# Mutations at the interface of a nanobody with a Shewanella DUF6957 protein

The binder, a nanobody, covers a surface of a Shewanella DUF6957 domain-containing protein formed by the face of an N-terminal helix, nearby loop and strand residues, and the C-terminus. Every structure and every effect on binding reported here comes from computation, not from experiment.

Target sequence: MTEKLAQQAEITAELFSLEGIPTAYGCRMDDIEQMKLHCKSIQPFKAWCVVSEWIIWIIDVPQGTPGTHPIKELVLANHIIEDGQGRFPSGGWVRTTMVIHTHHNCIFETNNTFYILVGSGNSKRLSLNEFGQKIKLFSQIY

Starting nanobody: EVQLVESGGGVVQPGGSLRLSCVASRITYSLRFTAWYRQTPGNQRDWLATIIGGGRTLYADSVKGRFTVSRDNAKNTVYLQMNSLRPEDTALYYCRDFSYSYWGQGTLVTVSS

In silico complex, binder last:
């Protein structure tokens, strides 16, 4: 039982790590209100969520079908600053669904949400197998 | 670079209490995902307790009920409250940040009769 809980601590460190390669993405705190206006101009009814302390997971999907998008991305943020629809409490964390568009170097759009990434952050490449293992570990622990 | 700094260690009698503190060297570095470990000579570091975003805590069986991890967000400080201390709790105590895997240099706790 102690070994299982100790393993959980190491898995937690791996899953919430922000280590990676620096990106050029992100906005300043002073830009947040302008970025909210940009989100509304793109799609006025889509939810938005302001986050910091984030990393972009870049998932290498084997090339198979012509015309597909072989690279998939998602954002893991260790800090939610503000969720516009109140779905997530401030001070929590979020793992997004797949990113479909980016705007203004800091707005990462999923099917349901615009994520406004504040500050600097890293990216990390994962194989499809690594990603599948991390999702399995998330579901087993959290 | 960021360094974590533990403090609050010392010498205490069995049954006593100590509170350890962990701070980051940079005021802007948030300690949201932090764990406490301890180490005795010749052994690997043993995990004791974790606090994650949202305040959820986890404890090793050896310290559950005796140790409490907490966070004061206003002070950006993580604590380990240690009660009912035993001689086998004598160790060097470390905090670890999970975001970038920073460690402190440790603070020594000695429980002696």
């Amino acid at each position: 039982m102690t070994e299982k809980l100790a393993q959980q601590a190491e898995i937690t460190a791996e899953l919430f790590s922000l280590e990676g390669i620096p990106t050029a993405y992100g906005c300043r705190m002073d830009d947040i209100e302008q970025m909210k206006l940009h989100c509304k101009s793109i799609q006025p009814f889509k939810a938005w969520c302001v986050v910091s302390e984030w990393i972009i997971w870049i998932i290498d999907v084997p090339q198979g079908t012509p015309g597909t998008h072989p690279i998939k991305e998602l954002v893991l943020a260790n800090h939610i600053i503000e969720d516009g629809q109140g779905r997530f409490p401030s001070g929590g964390w979020v793992r997004t669904t797949m990113v479909i568009h980016t705007h203004h170097n800091c707005i990462f759009e999923t099917n349901n949400t615009f994520y406004i990434l504040v500050g600097s952050g890293n990216s990390k490449r994962l194989s499809l197998n690594e990603f599948g293992q991390k999702i399995k570990l998330f579901s087993q622990i959290y | 670079e960021v360094q974590l700094v533990e403090s609050g260690g010392g010498v205490v009698q069995p049954g006593g209490s100590l509170r350890l503190s962990c701070v980051a060297s940079r005021i802007t570095y948030s300690l949201r995902f932090t764990a406490w470990y301890r180490q005795t000579p010749g052994n690997q570091r043993d995990w004791l307790a974790t606090i994650i975003g949202g305040g959820r805590t986890l404890y090793a069986d050896s310290v559950k009920g005796r140790f409490t991890v907490s966070r004061d967000n206003a002070k950006n400080t993580v604590y380990l409250q240690m009660n009912s201390l035993r001689p086998e709790d004598t160790a060097l105590y470390y905090c670890r940040d999970f975001s970038y895997s920073y460690w402190g240099q440790g603070t020594l706790v000695t429980v002696s009769s």

Numbering is sequential along each chain and follows no antibody scheme. Each trial mutates the reference, the best nanobody so far, and is compared with it.

## Trial 1: T50G and G53R

The T50G and G53R changes seem to hurt predicted binding badly. In the reference these CDR2 residues only graze the target, T50 at A9 and G53 at G91 and W93. The variant cannot be placed reliably on the target. Arginine may be too large for a site that held glycine, but its effect cannot be separated from that of T50G.

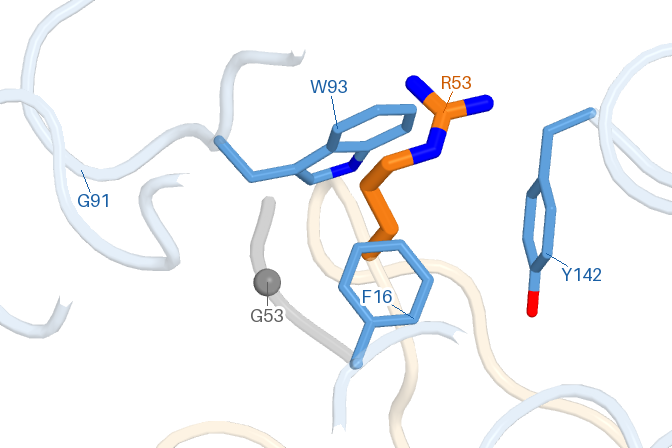
G53R, with the variant laid onto the earlier pose, showing the old residue in gray, the new one in orange and target F16, G91, W93 and Y142 in blue. Throughout, dashed lines are the polar contacts of just the one model drawn; the discussion ignores those that don't recur across predictions.

## Trial 2: G53A and R96Q

Once G53A and R96Q are introduced, the modelled interaction strengthens. Binder A53, like the glycine before it, only brushes target G91 and W93. In CDR3, R96 forms a salt bridge with target E10, whereas Q96 has no lasting partner. Binder I52 and F98 now pack against target F16, while binder Y100 loses its packing with target E19. Added hydrophobic contact may outweigh the lost charge pair, though this trial credits neither mutation alone. Both enter the reference.

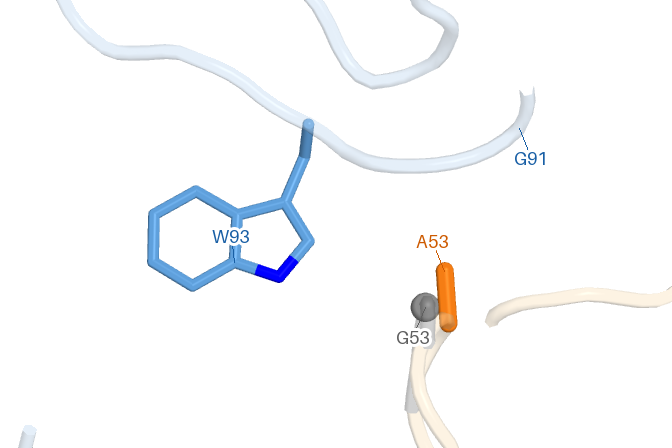
G53A beside target G91 and W93.

## Trial 3: L58P

The predicted binding outlook for L58P is strongly negative. L58, in CDR2, rests against target Q8, and the proline variant has no dependable bound model. Proline removes a backbone hydrogen-bond donor and restricts the chain, so it may distort this edge of the binding surface. Leucine stays.

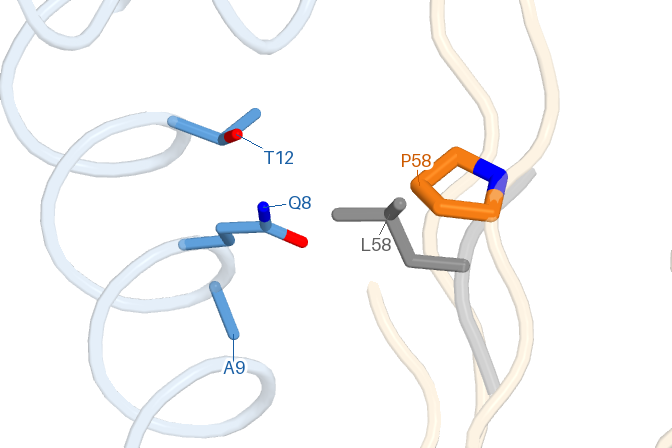
L58P with target Q8, A9 and T12.

## Trial 4: F33T

Carrying F33T, the nanobody is predicted to bind far more weakly than the reference. The ring of F33, in CDR1, lies against target F16, N78 and W93. With threonine, the binding orientation becomes uncertain. A short, polar side chain probably cannot fill this largely aromatic patch, and F33 is retained.

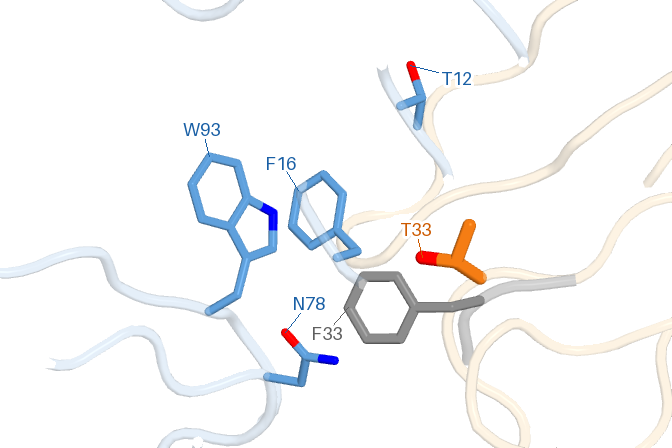
F33T, laid onto the earlier pose, with target T12, F16, N78 and W93.

## Trial 5: Y59F and S101R

The Y59F and S101R pair appears to do severe harm to computed binding. Binder Y59 has only marginal contact with target L5, as does binder S101 with target E19. No trustworthy complex emerges for the variant, and these faint contacts do not explain the loss. Neither mutation is kept.

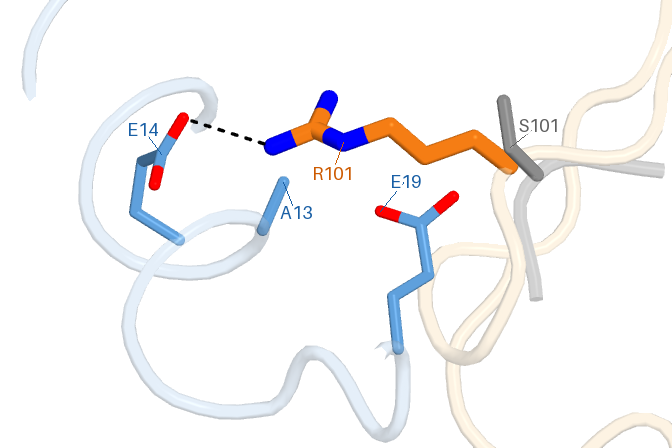
S101R with target A13, E14 and E19.

## Trial 6: S101N

With S101N in place, the predicted interaction strengthens. Asparagine at this CDR3 position skims target E19 just as serine does, so the contacts offer no explanation for the gain. S101N joins G53A and R96Q in the reference.

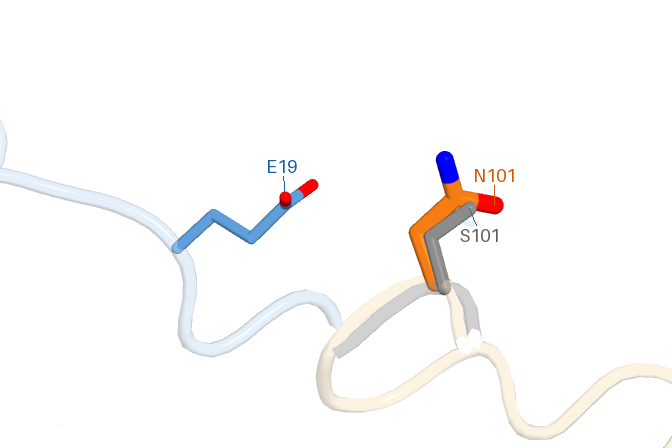
S101N beside target E19.

## Trial 7: Q96R

For Q96R, the computed binding outlook is negative. Restoring arginine restores the salt bridge with target E10, and binder G54 gains a backbone hydrogen bond with target G91. However, binder I52 and F98 lose their packing against target F16. The salt bridge may not repay the cost of stripping water from its charges and shifting the interface. This reversal isolates position 96, where glutamine is preferred and remains.

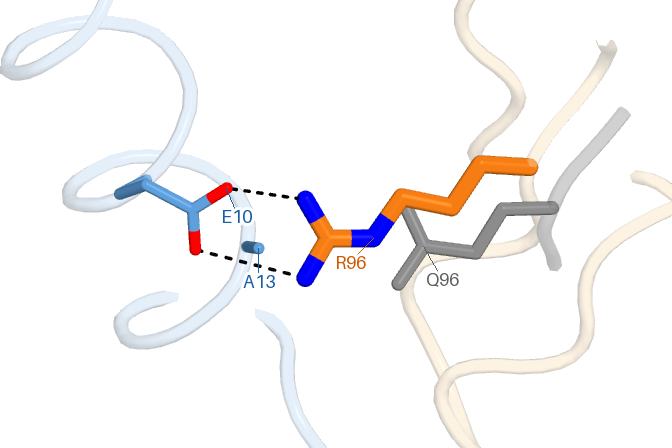
Q96R with target E10 and A13.

## Trial 8: I52V and F98R

With I52V and F98R, the nanobody is expected to be a much weaker binder than the reference. Binder I52 contacts target F16 and Y142, and binder F98 covers T12, A13 and F16 on the target helix. The variant finds no convincing placement. A charge on this mostly nonpolar face is a plausible cause, although the shorter valine may contribute. Both are discarded.

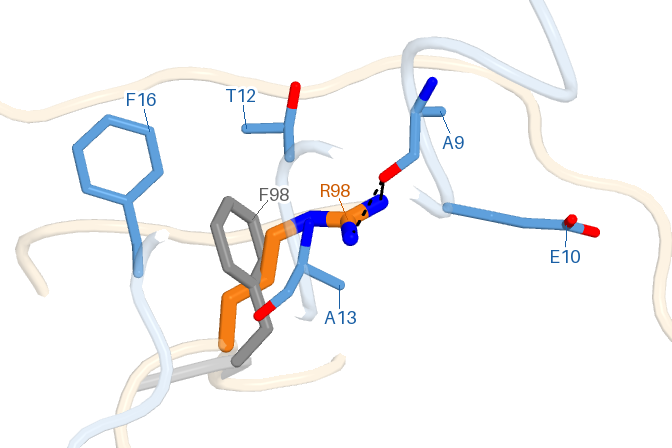
F98R with target A9, E10, T12, A13 and F16.

## Trial 9: I52H and R56V

Together, I52H and R56V seem to hurt modelled binding greatly. Binder H52 keeps the packing against target Y142 and adds a hydrogen bond to it, but gives up target F16. Binder R56 hydrogen-bonds to the backbone of target I141 and leans on target Y142, while valine does neither. The new hydrogen bond apparently cannot offset these losses, and the reference stands.

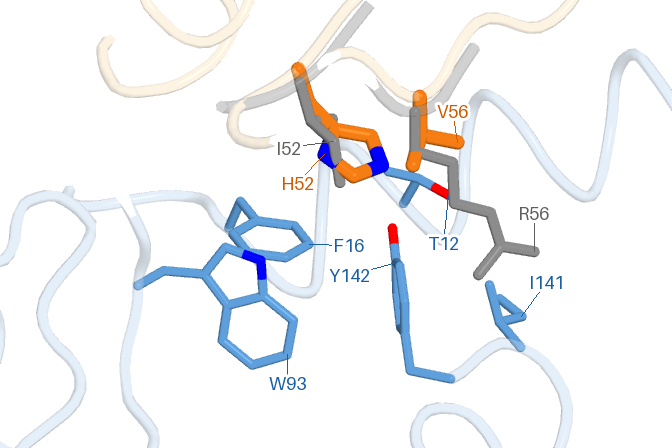
I52H and R56V with target T12, F16, W93, I141 and Y142.

## Trial 10: I52Y

Once I52Y is introduced, the computed interaction weakens. Isoleucine reaches target F16 and Y142, whereas tyrosine settles against target T12 instead. Binder Y100 regains its packing with target E19. The longer ring probably fits poorly in the space that isoleucine occupies, and I52 is kept.

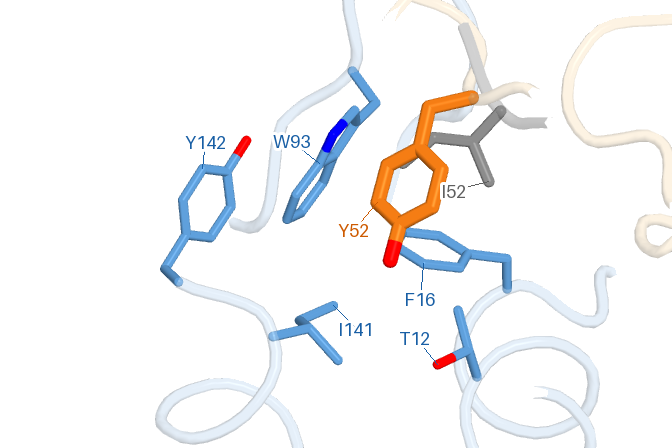
I52Y with target T12, F16, W93, I141 and Y142.

## Trial 11: L58F and F98L

The predicted binding outlook for L58F with F98L is positive. Binder L58 by now only grazes target T12, while F58 packs against target Q8 and Y142. Binder L98 holds target T12 and A13 but lets go of F16. Binder W47 gains packing with target Q8, binder T50 a hydrogen bond to it, and binder A53 packing with target G92. Binder I52 and R56 cease to pack against target F16 and Y142, respectively.

The ring at position 58 may help by bridging the target's helix and C-terminus, though the two mutations are not tested separately. Both are carried forward.

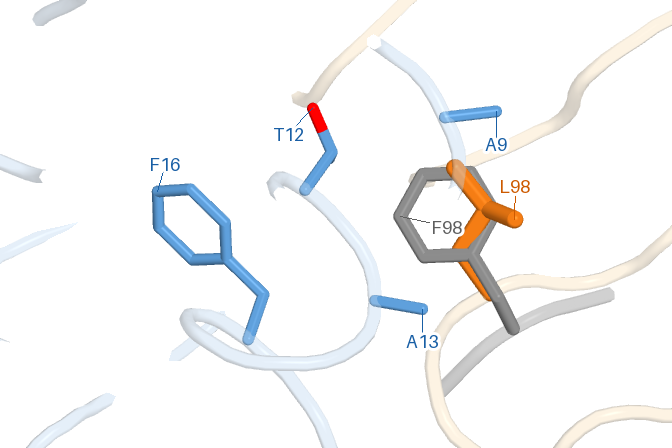
F98L with target A9, T12, A13 and F16.

## Trial 12: F33L and F58Y

Carrying F33L and F58Y, the nanobody is predicted to bind much less well than the reference. Binder L33 still meets target F16 and N78 but no longer W93. Binder Y58 keeps the contacts with target Q8 and Y142, while binder R56 loses its hydrogen bond to the target I141 backbone. Either the missing ring at 33 or the added hydroxyl at 58 could be responsible. Both phenylalanines stay.

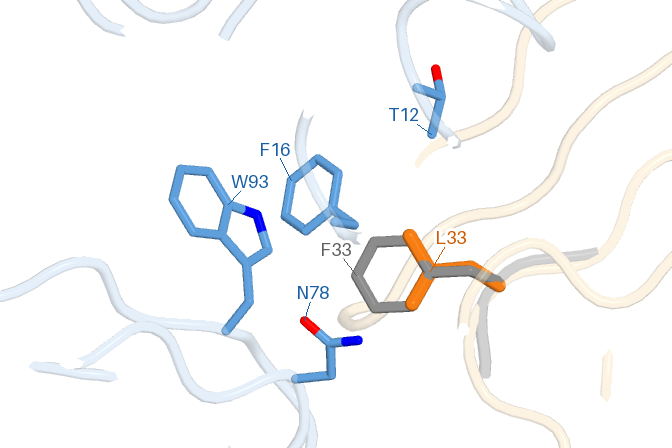
F33L with target T12, F16, N78 and W93.

## Trial 13: F33M and I52G

The F33M and I52G changes appear to reduce predicted binding sharply. Methionine keeps target F16 but loses N78 and W93, and glycine has no side chain to offer target Y142. Binder W47 and T50 also lose their hold on target Q8, and binder A53 on target G92. Removing bulk from both positions probably loosens the wider interface. The pair is dropped.

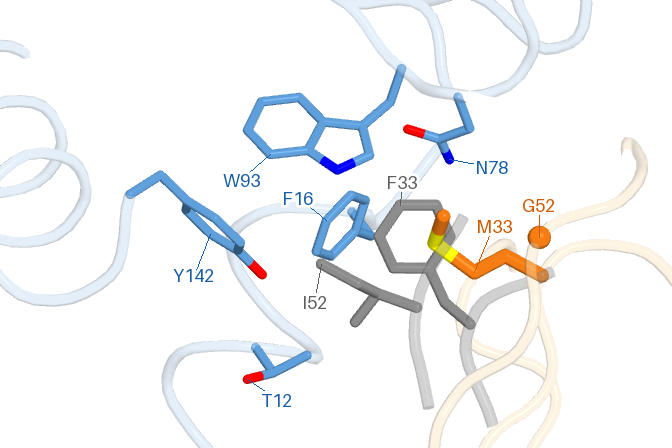
F33M and I52G with target T12, F16, N78, W93 and Y142.

## Trial 14: F58Q

When F58Q is introduced, the modelled interaction weakens greatly. Firm packing against target Q8 and Y142 gives way to glancing contact with target Q8, T12, I141 and Y142. Binder W47 and T50 lose their contacts with target Q8, and binder L98 its packing with target T12, although binder R56 returns to target Y142. This single mutation suggests that the rigid ring supports neighbouring contacts in a way a flexible amide cannot. F58 remains.

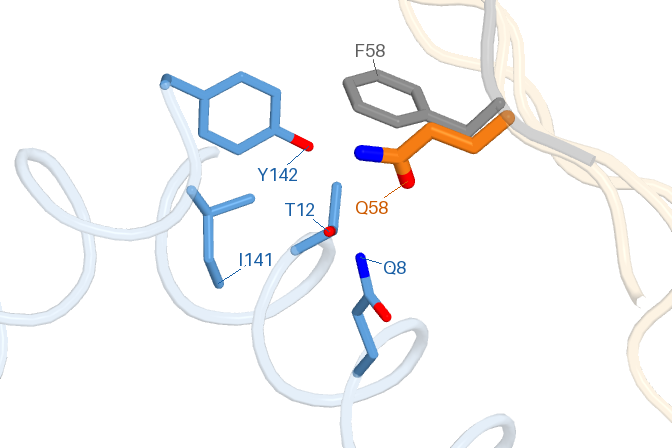
F58Q with target Q8, T12, I141 and Y142.

## Trial 15: A35I and S99R

For A35I with S99R, the computed binding outlook is very unfavorable. Binder A35 lightly touches target A9. Binder S99 packs against target L18, pairs with its backbone and hydrogen-bonds to target N78. The variant's position on the target is unresolved. Both replacements add bulk, so crowding at either site is plausible, and neither is adopted.

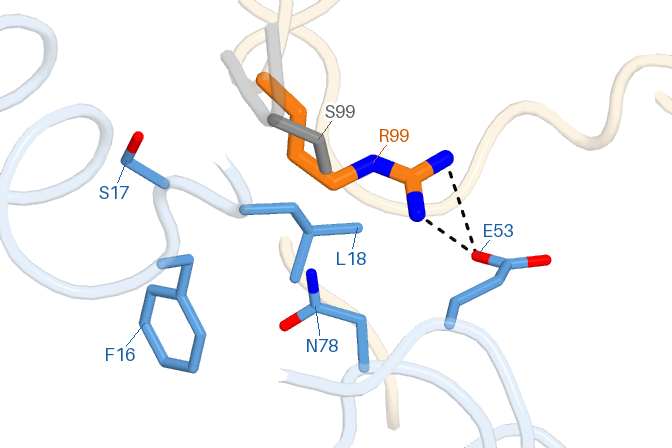
S99R with target F16, S17, L18, E53 and N78.

## Trial 16: G54S and Q96V

Bearing G54S and Q96V, the nanobody is expected to bind far more weakly than the reference. Binder G54 makes a backbone-to-backbone hydrogen bond with target G91, which serine merely brushes. Neither residue at binder position 96 engages the target steadily. Binder Y37 gains packing with target A9, but binder A53 and Y100 lose theirs with target W93 and E19, respectively. Glycine may permit a loop shape that serine disfavors, though valine could also matter. The reference is unchanged.

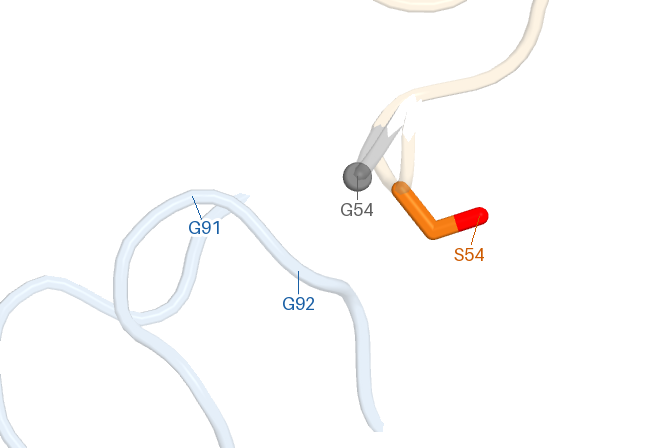
G54S beside target G91 and G92.

## Trial 17: R32P and I52V

The R32P and I52V changes seem to hurt predicted binding. R32, in CDR1, forms a salt bridge with target E53 and a hydrogen bond to target H79, and lies against both. Proline instead packs against target N78, while binder V52 preserves the contact with target Y142. Binder Y29 picks up target E53 and binder F33 target T12, but binder W47 and Y100 lose packing with target A9 and E19, respectively. The lost polar contacts are a likely, though unisolated, cause. Neither mutation is kept.

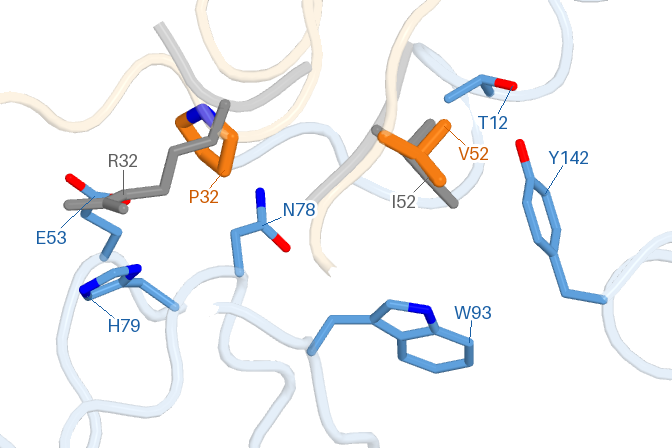
R32P and I52V with target T12, E53, N78, H79, W93 and Y142.

## The design with G53A, L58F, R96Q, F98L and S101N

The best design overall is the reference set in trial 11. It is predicted to bind far better than the starting nanobody, and its interface is modelled with confidence.

Final nanobody: EVQLVESGGGVVQPGGSLRLSCVASRITYSLRFTAWYRQTPGNQRDWLATIIAGGRTFYADSVKGRFTVSRDNAKNTVYLQMNSLRPEDTALYYCQDLSYNYWGQGTLVTVSS

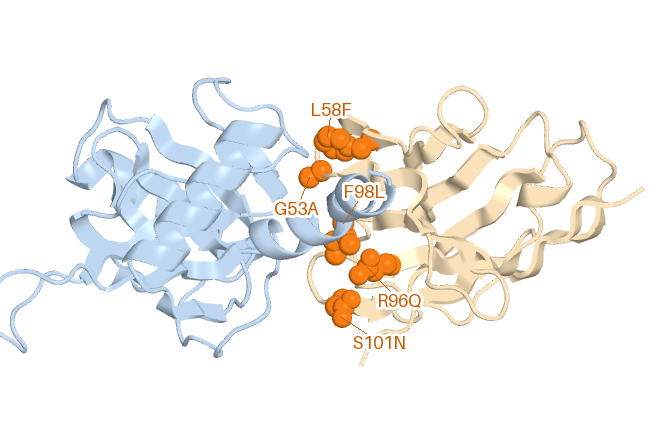
The final complex, with the target in pale blue, the binder in pale orange and the side chains that differ from the start as orange spheres.

The predictions favor a binder that covers the target's helix and adjoining aromatic residues with well-fitted hydrophobic side chains. Single mutations support phenylalanine at 33 against target F16, N78 and W93, phenylalanine at 58 against target Q8 and Y142, and isoleucine over tyrosine at 52. Binder W47 and L98 cover more of the helix, from target L5 to A13.

Around this core, the favored design keeps binder R32 paired with target E53 and H79, and binder T50 bonded to target Q8. Binder G54, R56 and S99 hydrogen-bond to the target backbone at G91, I141 and L18, respectively, and the small binder A53 fits against target G92 and W93. Evidence for these residues comes from contacts and paired mutations, so it is less certain. Glutamine is preferred to arginine at 96, and asparagine to serine at 101, although neither makes firm contact.

The predictions argue against removing the ring at binder position 33, placing proline or glutamine at 58, and restoring arginine at 96 for the sake of a salt bridge. More tentatively, they disfavor arginine at 53, 98, 99 or 101, and the loss of glycine at 54.